Design review of a minibinder against a Flammeovirgaceae acyl-CoA thioesterase

The target was an acyl-CoA thioesterase from a Flammeovirgaceae bacterium.

Target sequence: MRIIAQSQDIDELQHVNNIVYLNWVQEVAKEHWKLRATPVVFNTYKWVVVNHNITYKKSVKLGDEVLIKTQVSKEVKGALWGRAVWIFDSANILVAEANTQWCLVDAQSLRPKRITQEIISTFINNG

Starting binder: SSRAERLARLQRELQAMARARGFEVLFMSDDIIAILPKNGNKTDAERIAMVDLVLERLRRFRESQ

Computed backbone of the complex, before any changes:
């Protein structure tokens, strides 16, 4: 997923602030989920981020294009699933790396739900 | 009061409740962006329970409108 840092993304030090990185992590995860889930599954469940650890390696400035790559963990833990996110600049330099956890929630009841094999198979081929 | 004002009050109450239990809740408009531990010693069960608690209050609000 490609994103260009906008003026609303920049803090007073001319760098992308932490909440913007959290938003980017959410957007790439939502895009990945939308591309992989069936319409029924996509509308049945939602995800809430419940852990976010980010390491900044290089600053991102106004007008920079970033490429965001993401991968789910191979293992789930009840209602929780880990996701790694890597953010690269236009020169393919890693500028940030995030390790996240997401909680599966039923979209109607708003209750946490155990991650089933149906959910796992949206991102991981079940050979 | 308007729906927007009532929602903003609920969001502030949820943030205060979560902070008291060592969590931060982040909202964008009506959506929860994140429910994050403020300190790194929360178990998986504690994280799931906080999601459940926060979303219970939002569900009740939605149903009362």

All structures and binding effects here were computed, not measured, and remain predictions however plausible they seem.

Step 1 made the binder substitutions I35K, D44N and D52H, and the predicted outcome was a much less stable complex. In the starting design, the initial baseline, I35 lay against target V48 and paired its backbone with target V49, while D44 and D52 formed salt bridges with target K77 and R111. The variant could not be placed reliably. Adding charge at a hydrophobic contact and removing both acids were plausible, but inseparable, causes.

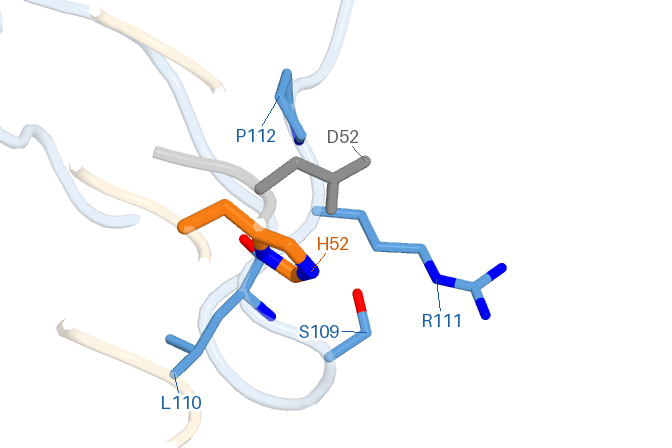
D52H near target S109 to P112, with old side chains gray, new ones orange and target residues blue. These views use one predicted model apiece and draw its polar contacts as dashes; some don't hold up in repeat predictions, and the text doesn't count them.

Step 2, with M28L, P37L and D52H, was flagged for a possible large affinity loss. Binder L28 gained packing on target L22, and L37, like the proline, hardly reached the target. H52 traded the salt bridge to target R111 for a hydrogen bond to the L110 backbone. Binder I33 also lost its hold on target Q26, and the new contacts apparently did not compensate.

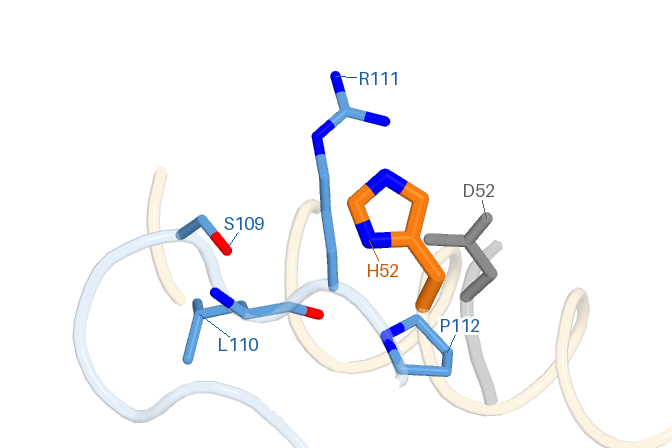
D52H near target L110, R111 and P112.

Step 3 tried M28E alone, and the variant was predicted to bind less avidly than the baseline. The methionine had only grazed target N23, and the glutamate made no lasting contact. Binder A34 gained packing on target V49 while I33 lost packing on target Q26, suggesting an indirect effect on the binder's second strand.

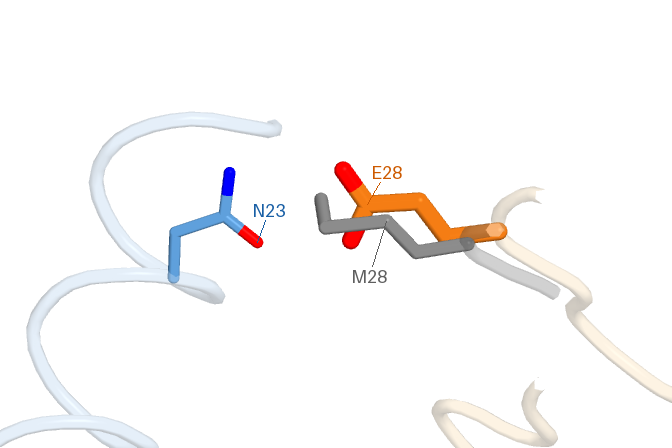
M28E near target N23.

Step 4 combined D44E, R47H and L55I, and the modelled interface bound far worse. No dependable pose emerged. The original helix residues had supplied a salt bridge to target K77, a hydrogen bond to target Q101 and packing on target V105 and L110, respectively. Changes in reach or branching could have disturbed any of these.

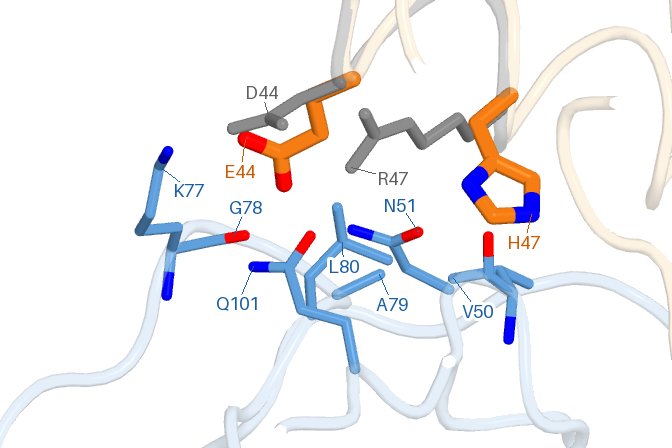
D44E and R47H laid onto the earlier design's pose, near target K77, L80 and Q101.

Step 5 introduced L36K, V51L and D52E, a mutant expected to bind much less avidly. Binder L36 had rested on target V50, N51 and H52, whereas the lysine only brushed H52. Binder L51 added packing on target V48 and V50, but I35 lost its own packing on target V48, perhaps through crowding. E52 lost the salt bridge to target R111.

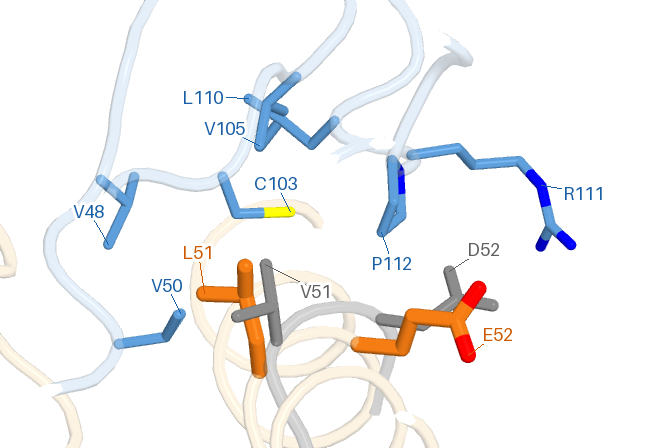
V51L and D52E near target V48, V50, C103 and R111.

Step 6, with I48M, D52E and R62D, was likely a wash for predicted binding. Binder M48 kept target L80 and P112 but exchanged A79 for C103. E52 again lacked the salt bridge, and position 62 lost a marginal contact with target L110. Binder I33 swapped its hydrogen bond to target Q26 for backbone pairing with target V49, which may have offset the losses.

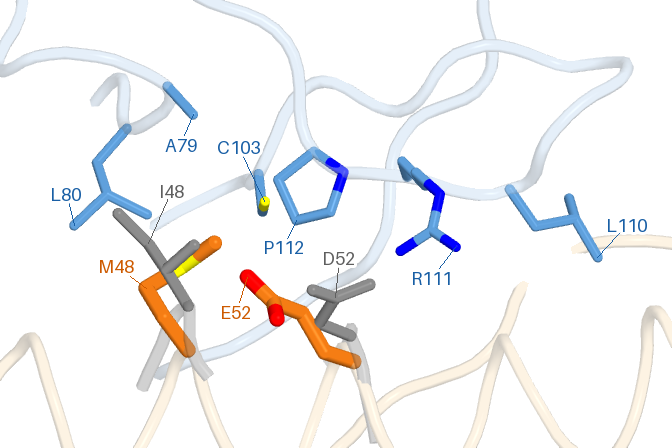
I48M and D52E near target L80, C103, R111 and P112.

Step 7 made M28E, D30E and I48V, and the predicted outcome was a more stable complex. The smaller binder V48 kept target L80 and P112 while releasing A79. E28 merely grazed target K30, and position 30 made no lasting contact before or after. Binder D44 lost its salt bridge to target K77, but I33 gained backbone pairing with target V49, and A34 and L36 packed on that valine. Closer strand pairing probably helped, though no single substitution could be credited, and M28E alone had scored worse. All three were carried forward as the new baseline.

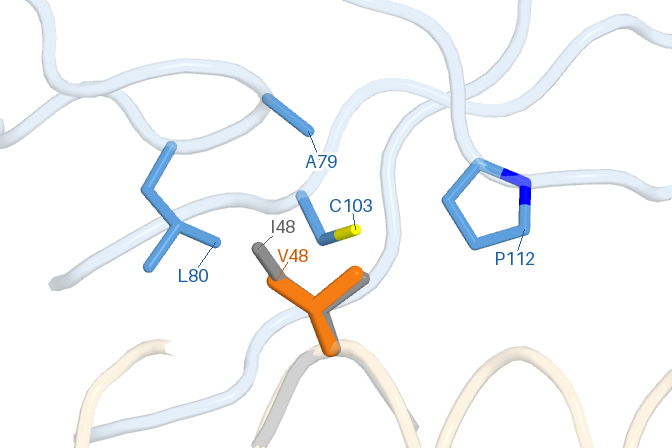
I48V near target A79, L80 and P112.

Step 8, with A34M, D44G and R59E, drew a flag for a possible large affinity loss. The original residues had packed on target V49, L80 and L110, respectively, and the variant had no reliable pose. Extra bulk on the strand, a helix-weakening glycine and a charge reversal were all candidate causes.

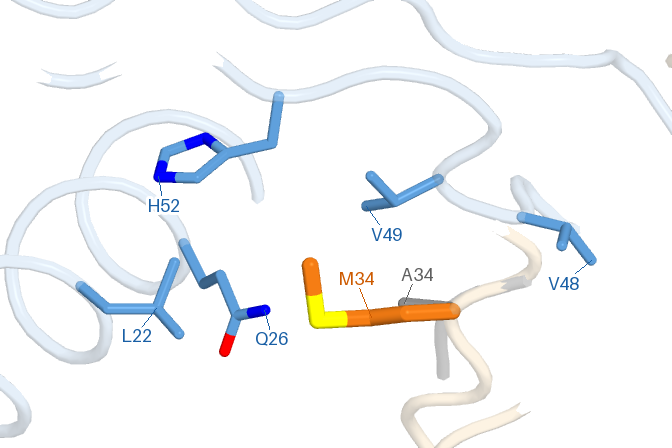
A34M near target Q26, V49 and H52.

Step 9 tested L55R alone, and the variant was predicted to bind far less avidly than the baseline. The leucine had sat against target V105 and L110, and with arginine no convincing pose was found. This hydrophobic patch probably could not accommodate a long, charged side chain.

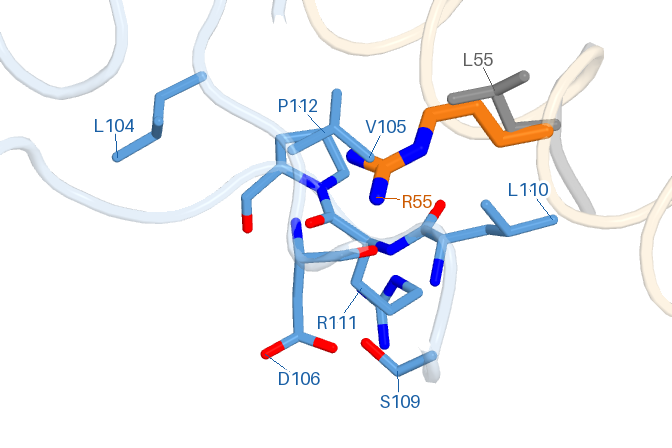
L55R laid onto the earlier design's pose, near target V105 and L110.

Step 10 made R3Y, and the modelled interface bound better. Neither residue, in the binder's first helix, held a lasting contact with the target, so the contacts did not explain the gain. R3Y joined the baseline.

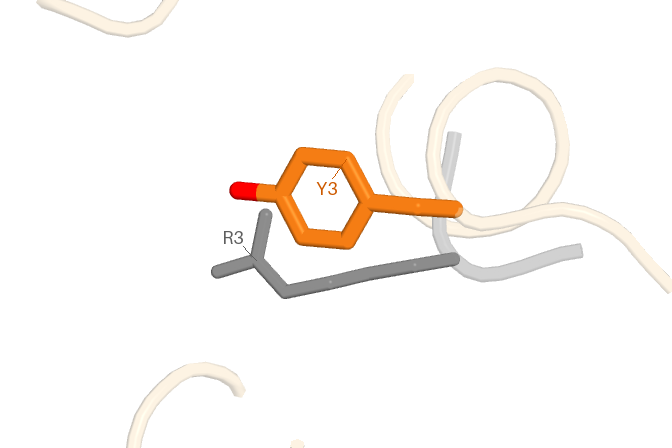
R3Y, with no target residue close enough to draw.

Step 11 brought E46D, E56D and R60K, a mutant expected to bind about as the baseline did. All three conserved charge at positions on the binder's second helix that did not engage the target, which probably explained the tolerance. They were not kept.

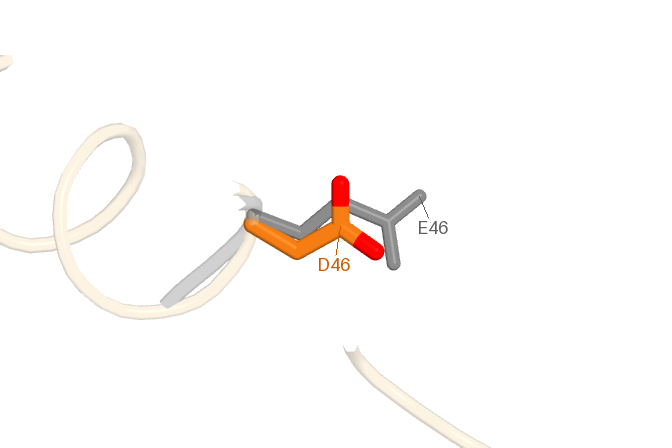
E46D, with no target residue close enough to draw.

Step 12, I32G, was likely a large setback for predicted binding. Neither residue had steady contact with the target, yet neighboring I33 lost its backbone hydrogen bonds to target Q26 and V49, and A34 came off V49. Gains by binder R47 on target Q101 and binder V51 on target V48 did not make up for this. Isoleucine favors strands, and flexible glycine probably loosened this one.

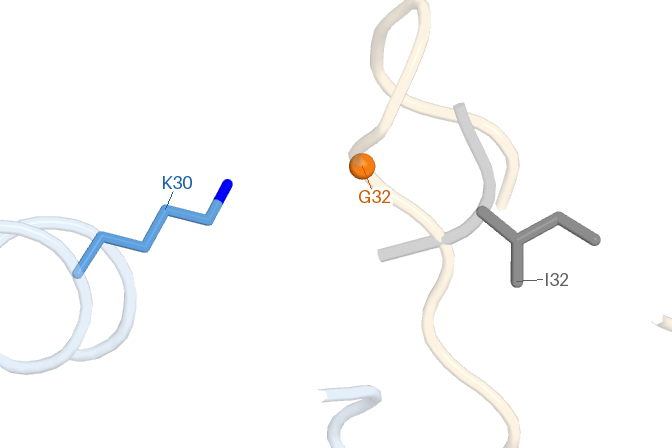
I32G near target K30, with the old binder laid onto the new pose.

Step 13 tried A34V, and the predicted outcome was a strongly destabilized complex. The alanine had packed on target V49, and the valine variant could not be placed with confidence. Since valine normally suits strands, a lack of room for its branched side chain seemed the likeliest cause.

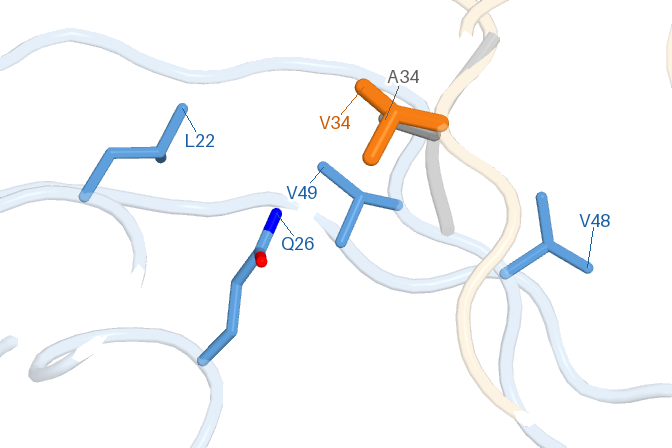
A34V near target L22, Q26 and V49.

Step 14, with I32G, N41D and E56D, was flagged for a possible large affinity loss. None of these positions engaged the target before or after. The surrounding contacts changed just as in step 12, so the glycine was probably enough to account for the result.

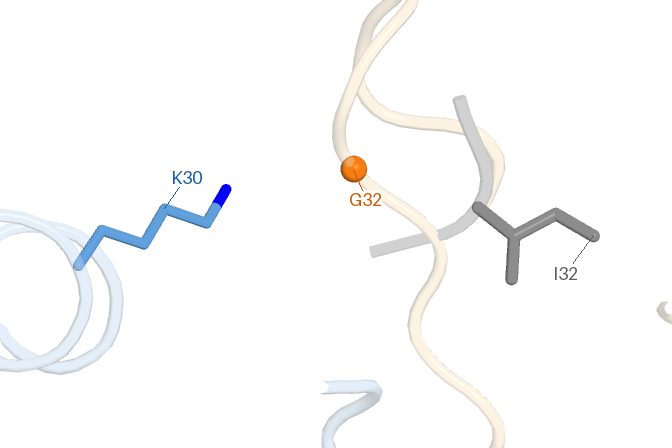
I32G near target K30, with the old binder laid onto the new pose.

Step 15 combined E13R, A20E and E56D, and the variant was predicted to bind much less avidly. These helix positions also stayed clear of the target, yet binder I33 lost its pairing with target V49 and L36 lost its packing there. The contacts did not reveal how the effect reached the strand.

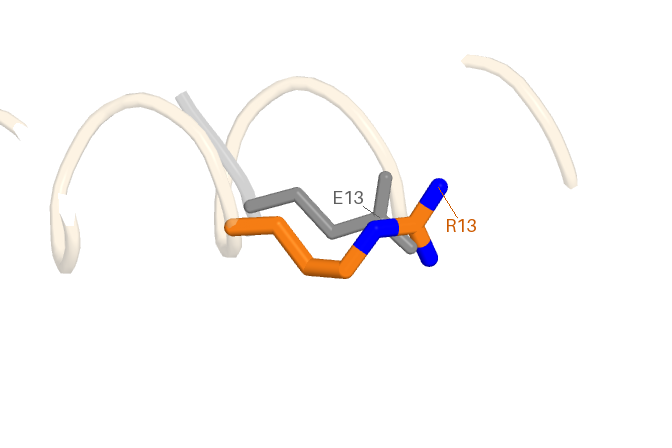
E13R, with no target residue close enough to draw.

Step 16 made A34M, I35V and D52W, and the modelled interface bound far worse. Binder M34 kept target V49 and reached target H52, while V35 preserved the isoleucine's contacts. W52 packed on target R111 and P112 but could not form a salt bridge. Binder I33 lost its hydrogen bond to target Q26, and R47 left target V50. Added packing apparently could not replace what was lost.

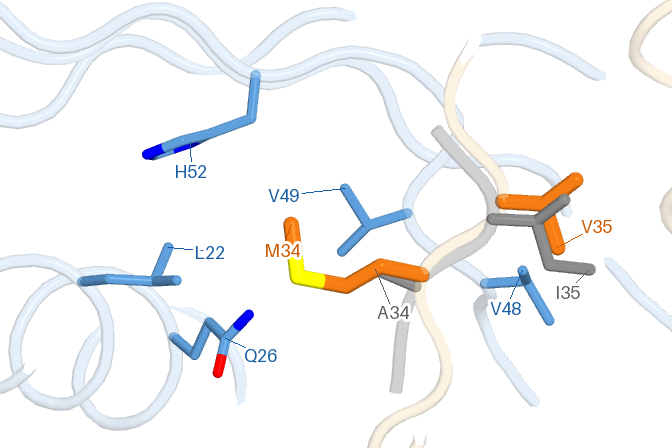
A34M and I35V near target Q26, V48, V49 and H52.

Step 17 introduced E28D, L36M and P37I, a mutant expected to bind much less avidly. Position 28 stayed out of contact, and binder I37 gained packing on target V50. However, M36 made only glancing contacts where leucine had covered target V49, V50 and N51, and I33 lost its pairing with target V49. A poorly seated strand was again a plausible cause.

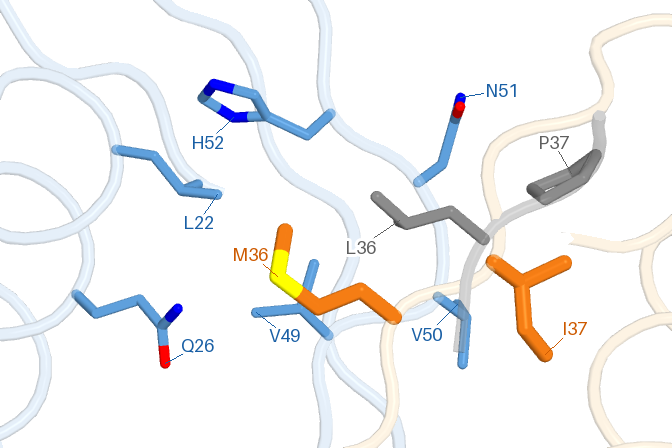
L36M and P37I near target V49, V50, N51 and H52.

Step 18, with L26E, D52S and F61E, was likely a setback for predicted binding. Binder S52 kept target P112 but lost R111. Position 26 moved from grazing target I19 and L22 to grazing target Q26, and position 61 remained out of contact. Binder E28 gained a salt bridge to target K30, but I33 lost its hydrogen bond to target Q26. Replacing two hydrophobic residues with acids may also have weakened the binder's fold.

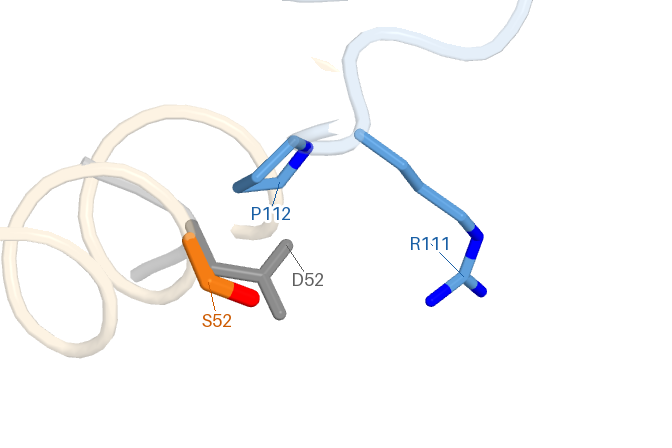
D52S near target R111 and P112.

Step 19 made E28K, A34L and L36F, and the predicted outcome was a far less stable complex. Binder E28 had been out of contact, while A34 and L36 had both packed on target V49. No reliable pose resulted, possibly because the larger side chains crowded the strand.

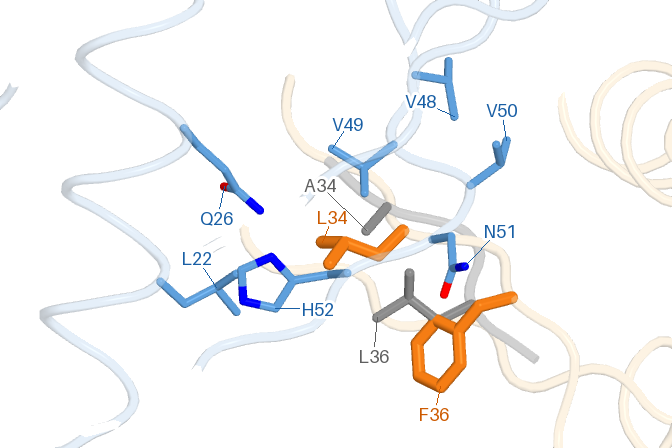
L36F and A34L near target V49, V50, N51 and H52.

The best design came from step 10 and carried R3Y, M28E, D30E and I48V. Its interface was modelled with confidence, and it was predicted to bind far better than the start.

Final binder: SSYAERLARLQRELQAMARARGFEVLFESEDIIAILPKNGNKTDAERVAMVDLVLERLRRFRESQ

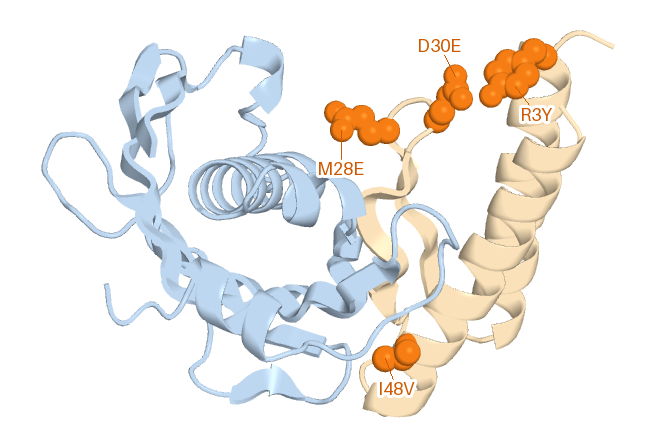
The final complex, with the target pale blue, the binder pale orange and side chains changed from the start as orange spheres.

Overall, the predictions favored a binder strand paired with the target's V48 to N51 strand. Binder I33 and I35 hydrogen-bonded through their backbones to target V49, and I33 also held target Q26. The strand appeared to need a small alanine at 34, a hydrophobic residue at 35, leucine at 36 and support from I32.

On the binder's second helix, the predictions favored hydrophobic side chains: V48 on target L80 and P112, V51 on target C103 and P112, and L55 on target V105 and L110. Binder D44 and R47 added packing on target L80 and V50, respectively. Aspartate was preferred at 52 for its salt bridge to target R111, although one glutamate variant held level without it. Binder R62 remained near the like-charged target K46, a possible liability never tested alone. The clearest things to avoid were glycine at 32, added bulk at 34 and arginine at 55, along with changes that gained packing at the expense of the strand's hydrogen bonds.